# Designing a minibinder for a Micromonosporaceae protein

The target is a pyridoxamine 5'-phosphate oxidase putative domain-containing protein from Micromonosporaceae.

Target sequence: MTTAPAPELLAEAVKKAAVAWISCGGADPRPVWVVPLEGRLYTVVGPREQPDPGLSRDQRPLVTLRGDHGGAIVTFPASASRVDPGGEAWDELVGQLSAKRLNLSGDDDTAARWAAECAVWELAG

Starting binder: SEELEKEIEKLFEQIEEAIKKGELPSELLKELSKKLREIAEAETSESKREFLSFSAMQVDIFKKIAENPRVLKRKGKKIIKALAPMYEAIRQ

Predicted structure:
């Protein structure tokens, strides 16, 4: 199946990632915008964001990250965890993700909207 | 369509060049957002259509960044890094 990438290659690819191709349940990979934070990838899915590539149904996806020229850099099995919007760390996490998304914000409601309407998924290799 | 894909490719190259030169790519980003929405309107795959529409929204955010030269100087490299994989995803 998939050969695990060298840890250093995976860490560098994760640090630089903006788009990930996610395959859930053996389905064709679907591209989603991701945000790297502290060695993990985050993606927000739902209304006014992007569609869920299948994470709600399969939390063991295959994730592919690609380089600037479009070639695959790494493919790895990931564990996907939904971030609890009621958790103590929610506001801080959403603030960090919003800042890294190049969202120059005039939208003070991002944390509330994501909690009410969306799902935030953490992807770890 | 191959014609639209070539137009998108040229826009990405022009935007990258403008950012590297410290030039304001605002009109190019506006045009890119418009083209992404046009492709999305014609796309039959629901997943790809939604990705294109979300990508167009992200490009609109990049346009707002590009209207402020100080912010563009700080964040232009991140814009380039985001555009390359987006372009590759659109080609898939």
């Amino acid at each position: 199946m998939t050969t695990a990438p060298a840890p250093e290659l995976l860490a560098e690819a994760v640090k630089k990632a903006a788009v990930a191709w996610i395959s859930c349940g053996g389905a064709d990979p679907r591209p989603v915008w991701v945000v790297p934070l502290e060695g993990r990838l985050y993606t927000v899915v739902g209304p006014r964001e992007q569609p869920d590539p299948g994470l709600s149904r399969d939390q063991r996806p295959l994730v592919t990250l690609r380089g600037d020229h479009g070639g695959a850099i790494v493919t790895f099995p990931a564990s996907a965890s939904r971030v609890d919007p009621g958790g103590e760390a929610w506001d801080e996490l959403v603030g960090q993700l919003s800042a890294k998304r190049l969202n120059l914000s005039g939208d003070d409601d991002t944390a509330a909207r994501w909690a009410a309407e969306c799902a935030v998924w953490e992807l770890a290799g | 369509s191959e014609e639209l894909e070539k137009e998108i490719e040229k826009l990405f190259e022009q935007i990258e060049e403008a950012i590297k030169k410290g030039e304001l790519p605002s009109e190019l980003l506006k045009e890119l957002s418009k083209k992404l929405r046009e492709i999305a309107e014609a796309e039959t795959s629901e997943s790809k259509r939604e990705f294109l529409s979300f990508s167009a929204m992200q490009v609109d955010i990049f346009k707002k960044i590009a209207e402020n030269p100080r912010v563009l100087k700080r964040k232009g490299k991140k814009i380039i890094k985001a555009l390359a994989p987006m372009y590759e995803a659109i080609r898939q």

Every structure and binding outcome here comes from computation rather than experiment.

## Around target L102 and W33

In which direction does I79->L push predicted binding? Downward. Binder I79, on helix 4, only grazes target L102, yet with leucine the complex cannot be modelled with confidence. The two side chains are equally large and similarly greasy, so shape may matter, though so faint a contact explains little.

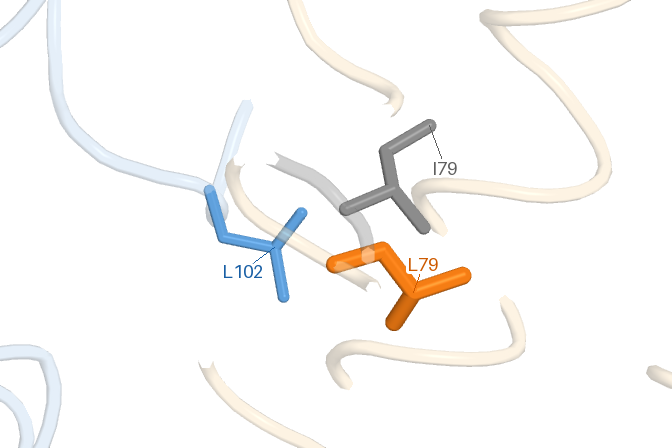
I79->L beside target L102, with the old side chain in gray, the new one in orange and target residues in blue. Dashes in these pictures mark polar contacts in a single prediction; the description keeps to bonds found in a majority of the models.

Does S55->D undermine what the starting design already does well? Yes, and severely, according to the prediction. Binder S55, on helix 3, hydrogen-bonds to target W33, while the aspartate design finds no dependable placement. A small, neutral side chain probably suits this spot better than a charge that must shed water to approach the ring.

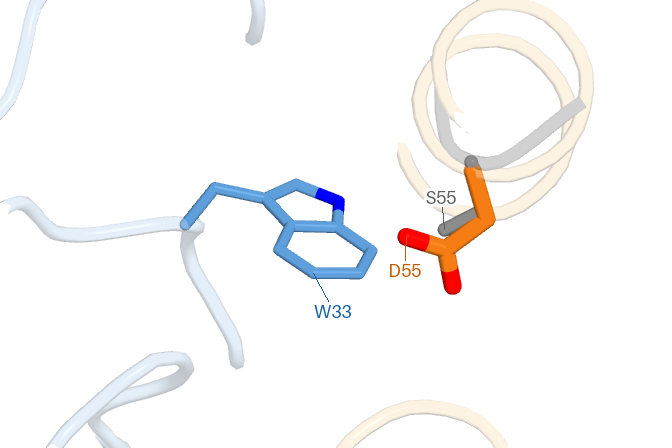
S55->D near target W33, with the variant overlaid on the earlier pose.

Would F54->E/A82->K make the binder better? Probably not; it looks far worse in the model. Binder F54, on helix 3, rests against target W33, E49 and Q50, and binder A82 meets W33 from helix 4. With both replaced, the binding mode is uncertain. Two charges around a tryptophan are a plausible cause, but this design cannot divide the blame.

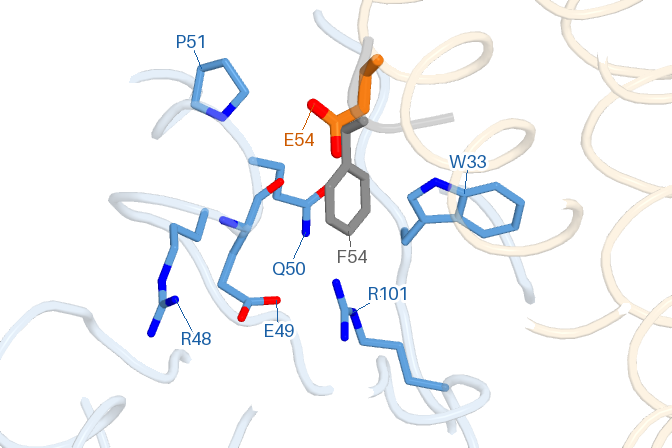
F54->E among target W33, E49, Q50 and R101.

In what direction, if any, would K64->M/E88->L move binding? The prediction is downward. Binder K64 on helix 3 just brushes target L104, and binder E88 on helix 4 just brushes target H69. Making both hydrophobic leaves no clear pose. These marginal contacts do not account for the loss, and either substitution could be responsible.

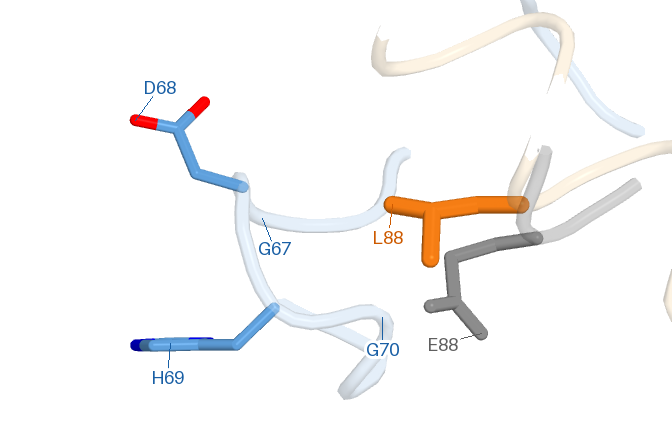
E88->L near target D68 and H69.

Does the I79->F design hold the target more tightly? Seemingly not; its predicted grip loosens. A larger ring might reach further toward target L102 than isoleucine does, but no convincing arrangement emerges. Since leucine also fares worse, binder I79 may matter for how helix 4 sits against the rest of the binder.

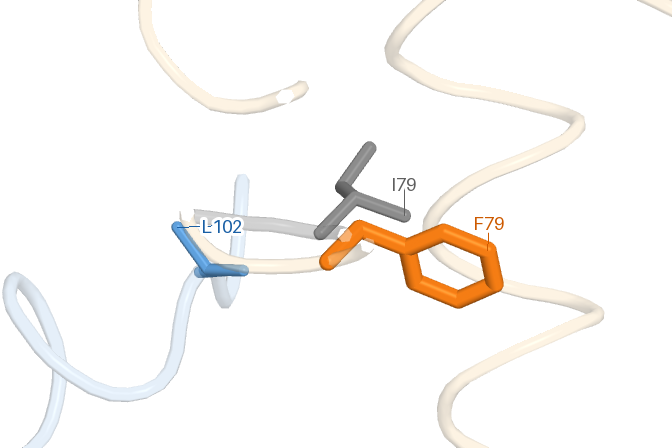
I79->F next to target L102, superimposed on the earlier pose.

## Helix 3 and the neighbouring face of helix 4

Suppose S47->W/A82->V were introduced. What would happen to binding? Probably little change, the model suggests. On helix 3, binder S47 touches target R30, and tryptophan extends that contact to P31 and P51. Valine at 82 keeps target W33 and adds V19.

The binder also shifts: its F51 reaches target P51 and its K81 forms a salt bridge with target D68, while its A89 leaves target W21. Extra contacts need not add up to a better interface, and the starting sequence remains the best design so far.

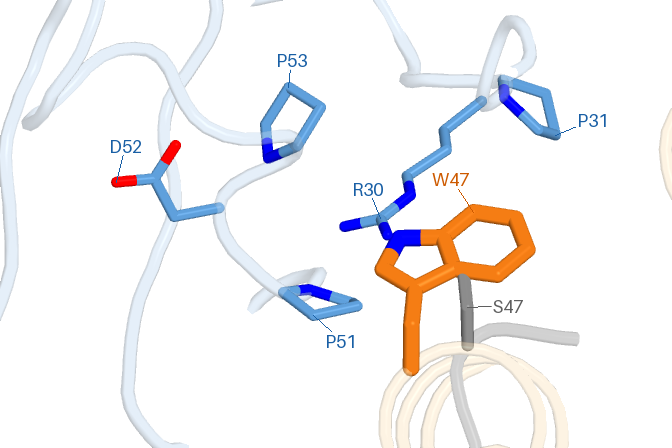
S47->W against target R30, P31 and P51.

Which way does Q58->E push predicted binding? Steeply downward. Binder Q58, on helix 3, lies against target W33, and the glutamate design has no reliable pose. The shape is nearly unchanged, so the likely trouble is the new negative charge or the loss of the amide's hydrogen-bond donor.

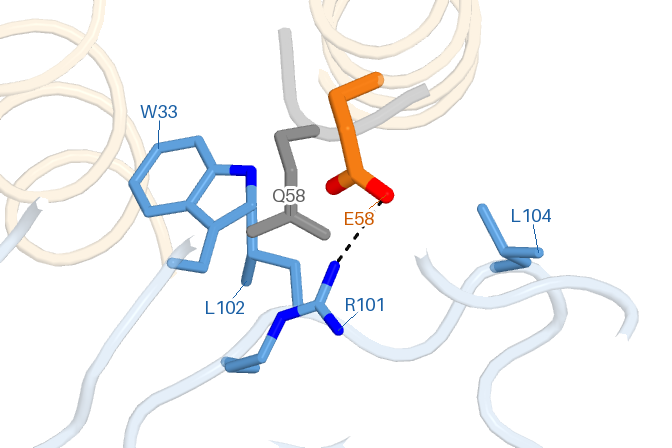
Q58->E among target W33, R101, L102 and L104.

Does S55->W/K78->V undermine the existing fit? Yes, predicted binding falls a long way. The substitutions remove the serine that hydrogen-bonds to target W33 and the helix 4 lysine that lies along target L102, and the binder's position becomes doubtful. Tryptophan may be too bulky and valine too short, but their effects cannot be separated here.

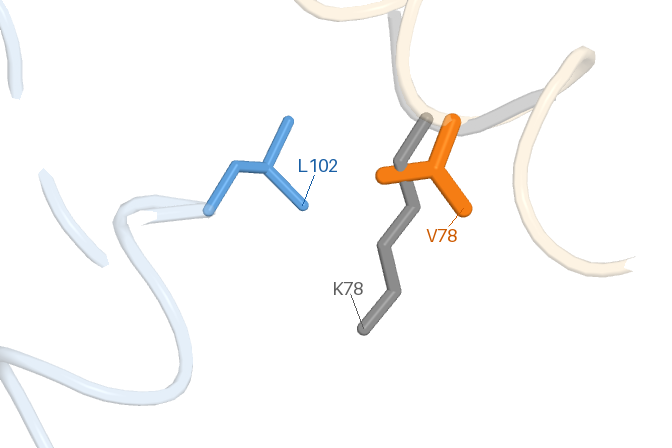
K78->V near target L102, shown on the earlier pose.

Would Q58->L make the binder better? Probably not; it is predicted to be much worse. Leucine might seem a natural partner for target W33, which the glutamine touches, yet it yields no trustworthy complex. With both an acid and a hydrocarbon faring badly, binder position 58 appears to need a neutral side chain that can hydrogen-bond.

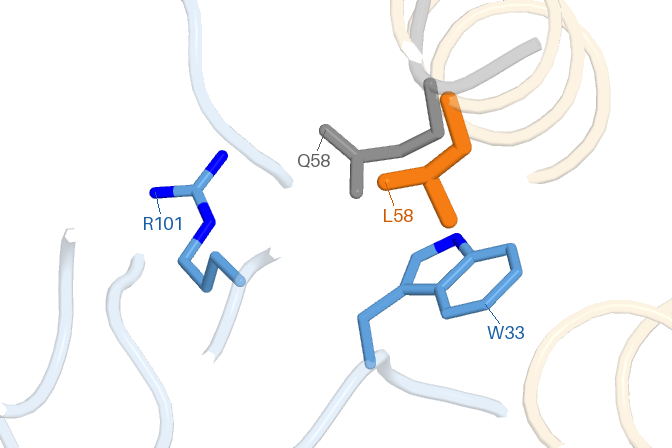
Q58->L near target W33 and R101, placed on the earlier pose.

Where, if anywhere, would F54->E alone move binding? Downward, in the prediction. The binder gives up the ring that covers target W33, E49 and Q50, and its pose is unresolved. Glutamate offers less packing surface and may repel target E49. The drop is smaller than with F54->E/A82->K, which suggests that lysine at 82 does additional harm.

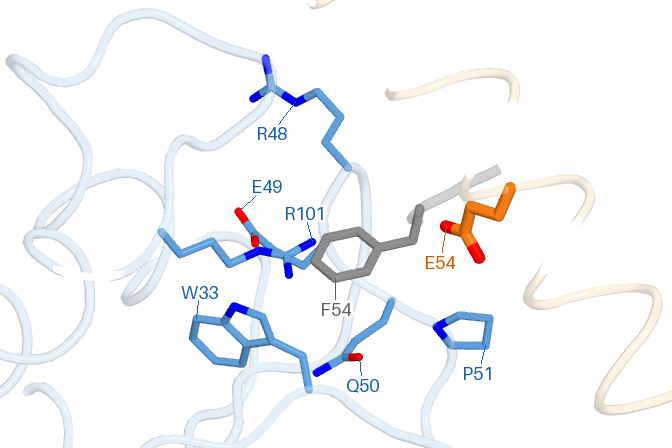
F54->E on its own, near target W33, E49, Q50 and R101.

Does the F62->L design grip the target more firmly? Seemingly not; its modelled hold weakens. Binder F62, on helix 3, leans on target L102, whereas the leucine design does not settle into a clear position. Being hydrophobic is apparently not enough, and the ring's reach or flat face may be what counts.

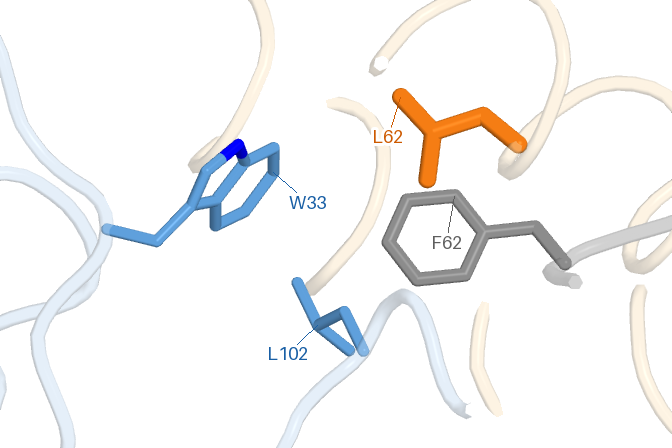
F62->L beside target L102 and W33.

Suppose the binder carried E50->K/F51->L. What would happen? Predicted binding would weaken sharply. On helix 3, binder E50 touches target P51, and binder F51 nestles against target P31 and W33. No credible pose survives the pair of substitutions. Reversing a charge near target R30 could hurt, as could losing the ring, but neither is tested alone.

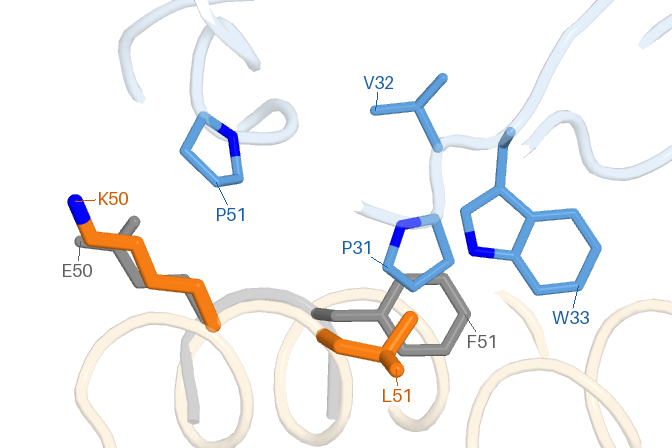
E50->K/F51->L by target P31, V32, W33 and P51, overlaid on the earlier pose.

## The target's R101 loop and W21–W33 surface

In which direction does I61->F push predicted binding? Nowhere; it stays about level. Binder I61, on helix 3, skims target L102 and N103. Phenylalanine makes fuller contact with L102, and binder Q92 gains a hydrogen bond to target W21. This edge seems to have room for a ring without rewarding it, so the substitution is not kept.

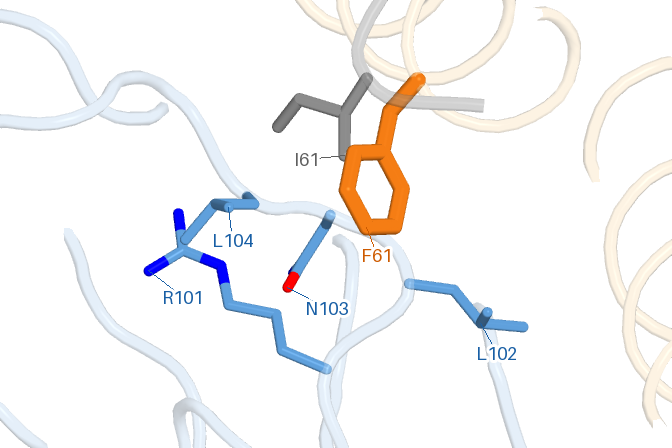
I61->F alongside target R101, L102, N103 and L104.

Does F54->Y/A89->V undermine what the starting design does well? No, it is predicted to build on it, and this becomes the best design so far. Tyrosine keeps the ring's contacts with target W33, E49 and Q50, while adding hydrogen bonds to target E49 and R101. On helix 4, valine at 89 retains target W21 and also reaches P31. Binder F51 picks up target V32.

Both substitutions preserve a contact and extend it, one toward polar neighbours and one across a nonpolar patch. That may explain the gain, though neither can claim it alone.

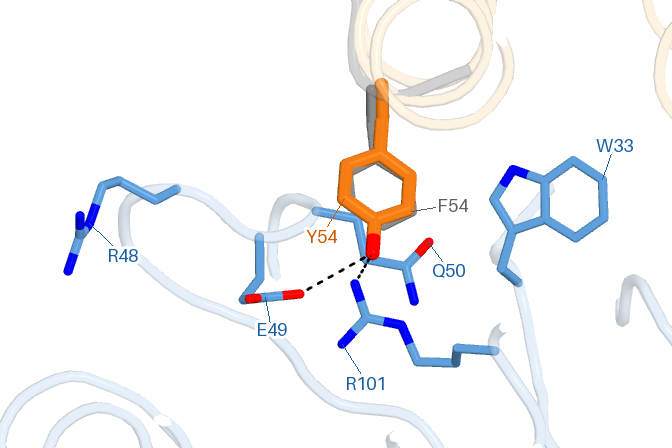
F54->Y among target W33, E49, Q50 and R101.

Would adding F51->D/I61->L make this binder better? Probably not; the prediction is far worse. Binder F51 now sits against target V19, P31, V32 and W33, while binder I61 hardly meets target L102, N103 and L104. The new design cannot be placed with any certainty. A charge in that hydrophobic patch is the likelier culprit, although the leucine may contribute.

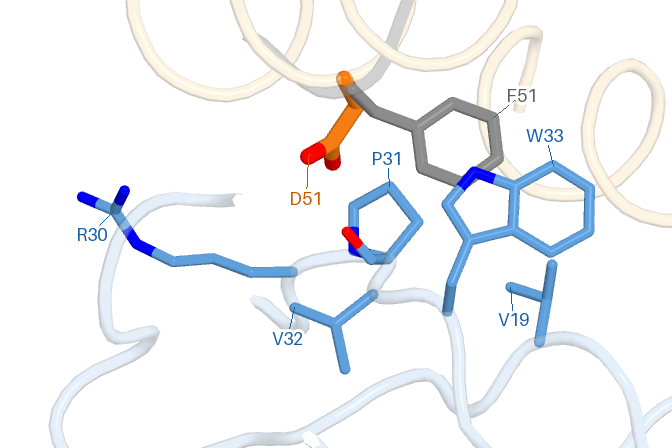
F51->D facing target V19, P31, V32 and W33, superimposed on the earlier pose.

In what direction, if any, would P85->A move predicted binding? Strongly upward, making it the best design so far. Binder P85, within helix 4, touches target A18, V19 and W33, and alanine keeps only W33. The gains appear on helix 3: binder Y54 hydrogen-bonds to target N103, and binder Q58 contacts N103 and hydrogen-bonds to the backbone of target L104. Meanwhile, binder F51 loses target V32 and binder F62 loses target L102.

Proline lacks the backbone NH that helps hold a helix together, while alanine readily forms helices. A more regular helix 4 may let the whole binder seat better.

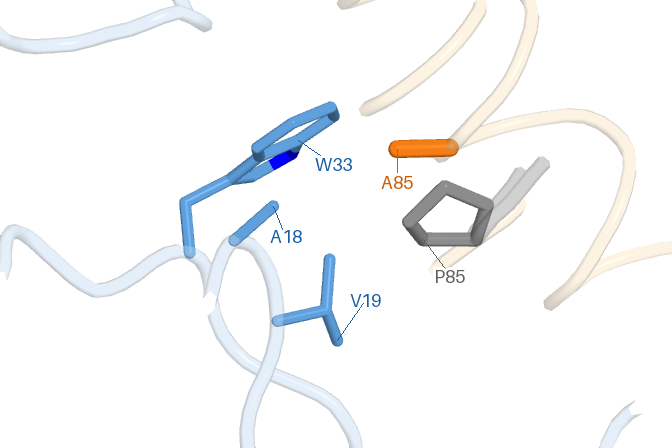
P85->A beside target A18, V19 and W33.

Does adding K78->D tighten the binder's hold? Seemingly not; its computed grip is much looser. Binder K78 now lies along target L102 and L104 and hydrogen-bonds to the backbone of target A99. Aspartate touches target A18 instead, in a different overall pose. It has neither lysine's long hydrocarbon stem nor its donor tip, and valine, tried earlier in a pair, lacks them too.

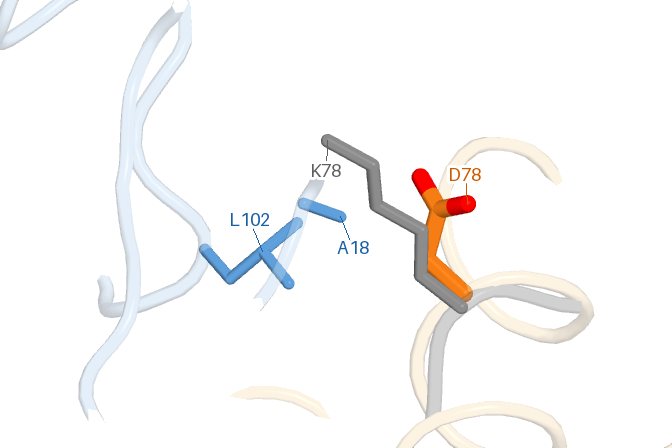
K78->D with target A18 and L102, the previous binder laid onto the new pose.

## Beside target R30

Suppose S47->G were introduced into the best design so far. What would happen to binding? It is predicted to improve, and the substitution is kept. Serine rests on target R30, whereas glycine scarcely touches R30 and P31. Its neighbours on helix 3 take over: binder E46 lies against target R30 and forms a salt bridge with it, and binder K48 meets target W21.

Removing the side chain may give these neighbours room to approach. Tryptophan here, paired with A82->V, makes more contacts of its own yet brings no predicted gain.

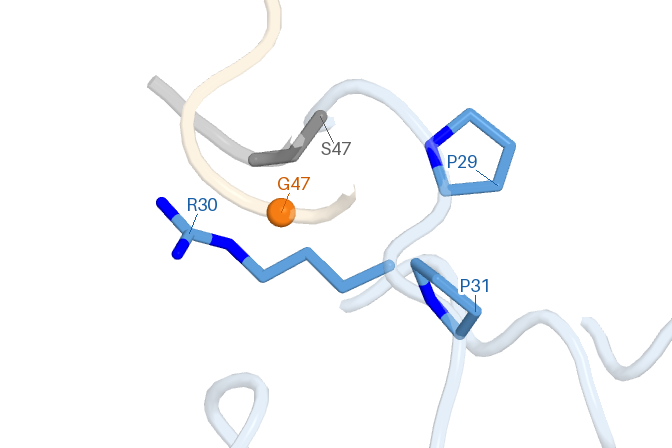
S47->G near target P29, R30 and P31.

## What the target wants

The best design overall carries S47->G/F54->Y/P85->A/A89->V. It has a confidently modelled interface and is predicted to bind far better than the starting design.

Final binder: SEELEKEIEKLFEQIEEAIKKGELPSELLKELSKKLREIAEAETSEGKREFLSYSAMQVDIFKKIAENPRVLKRKGKKIIKALAAMYEVIRQ

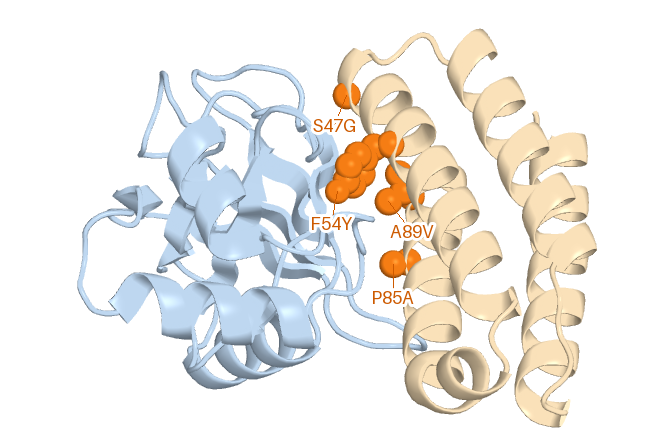
The final complex, with the target in pale blue, the binder in pale orange and side chains that differ from the start as orange spheres.

The predictions favor an uncharged, largely hydrophobic surround for target W33. Binder F51 and Y54 supply rings, M86 adds packing, and A82 and A85 stay small. Tyrosine suits position 54 because it can also hydrogen-bond, in the final model to target N103. Binder V89 covers the adjoining patch of target V19, W21 and P31.

Along the target's A99–L104 stretch, they favor side chains that both pack and hydrogen-bond: binder Q58 reaches the L104 backbone, and binder K78 reaches the A99 backbone while lying on L102. Binder F62 adds a ring against target L104. Near target R30, they favor glycine at binder position 47, with E46 and E50 providing salt bridges.

The models argue against proline at 85, acids at 54, 55, 58 or 78, and leucine at 58 or 62. They also favor leaving binder I79 alone. Replacing binder F51 or placing lysine at 82 looks costly too, though that evidence comes from paired substitutions.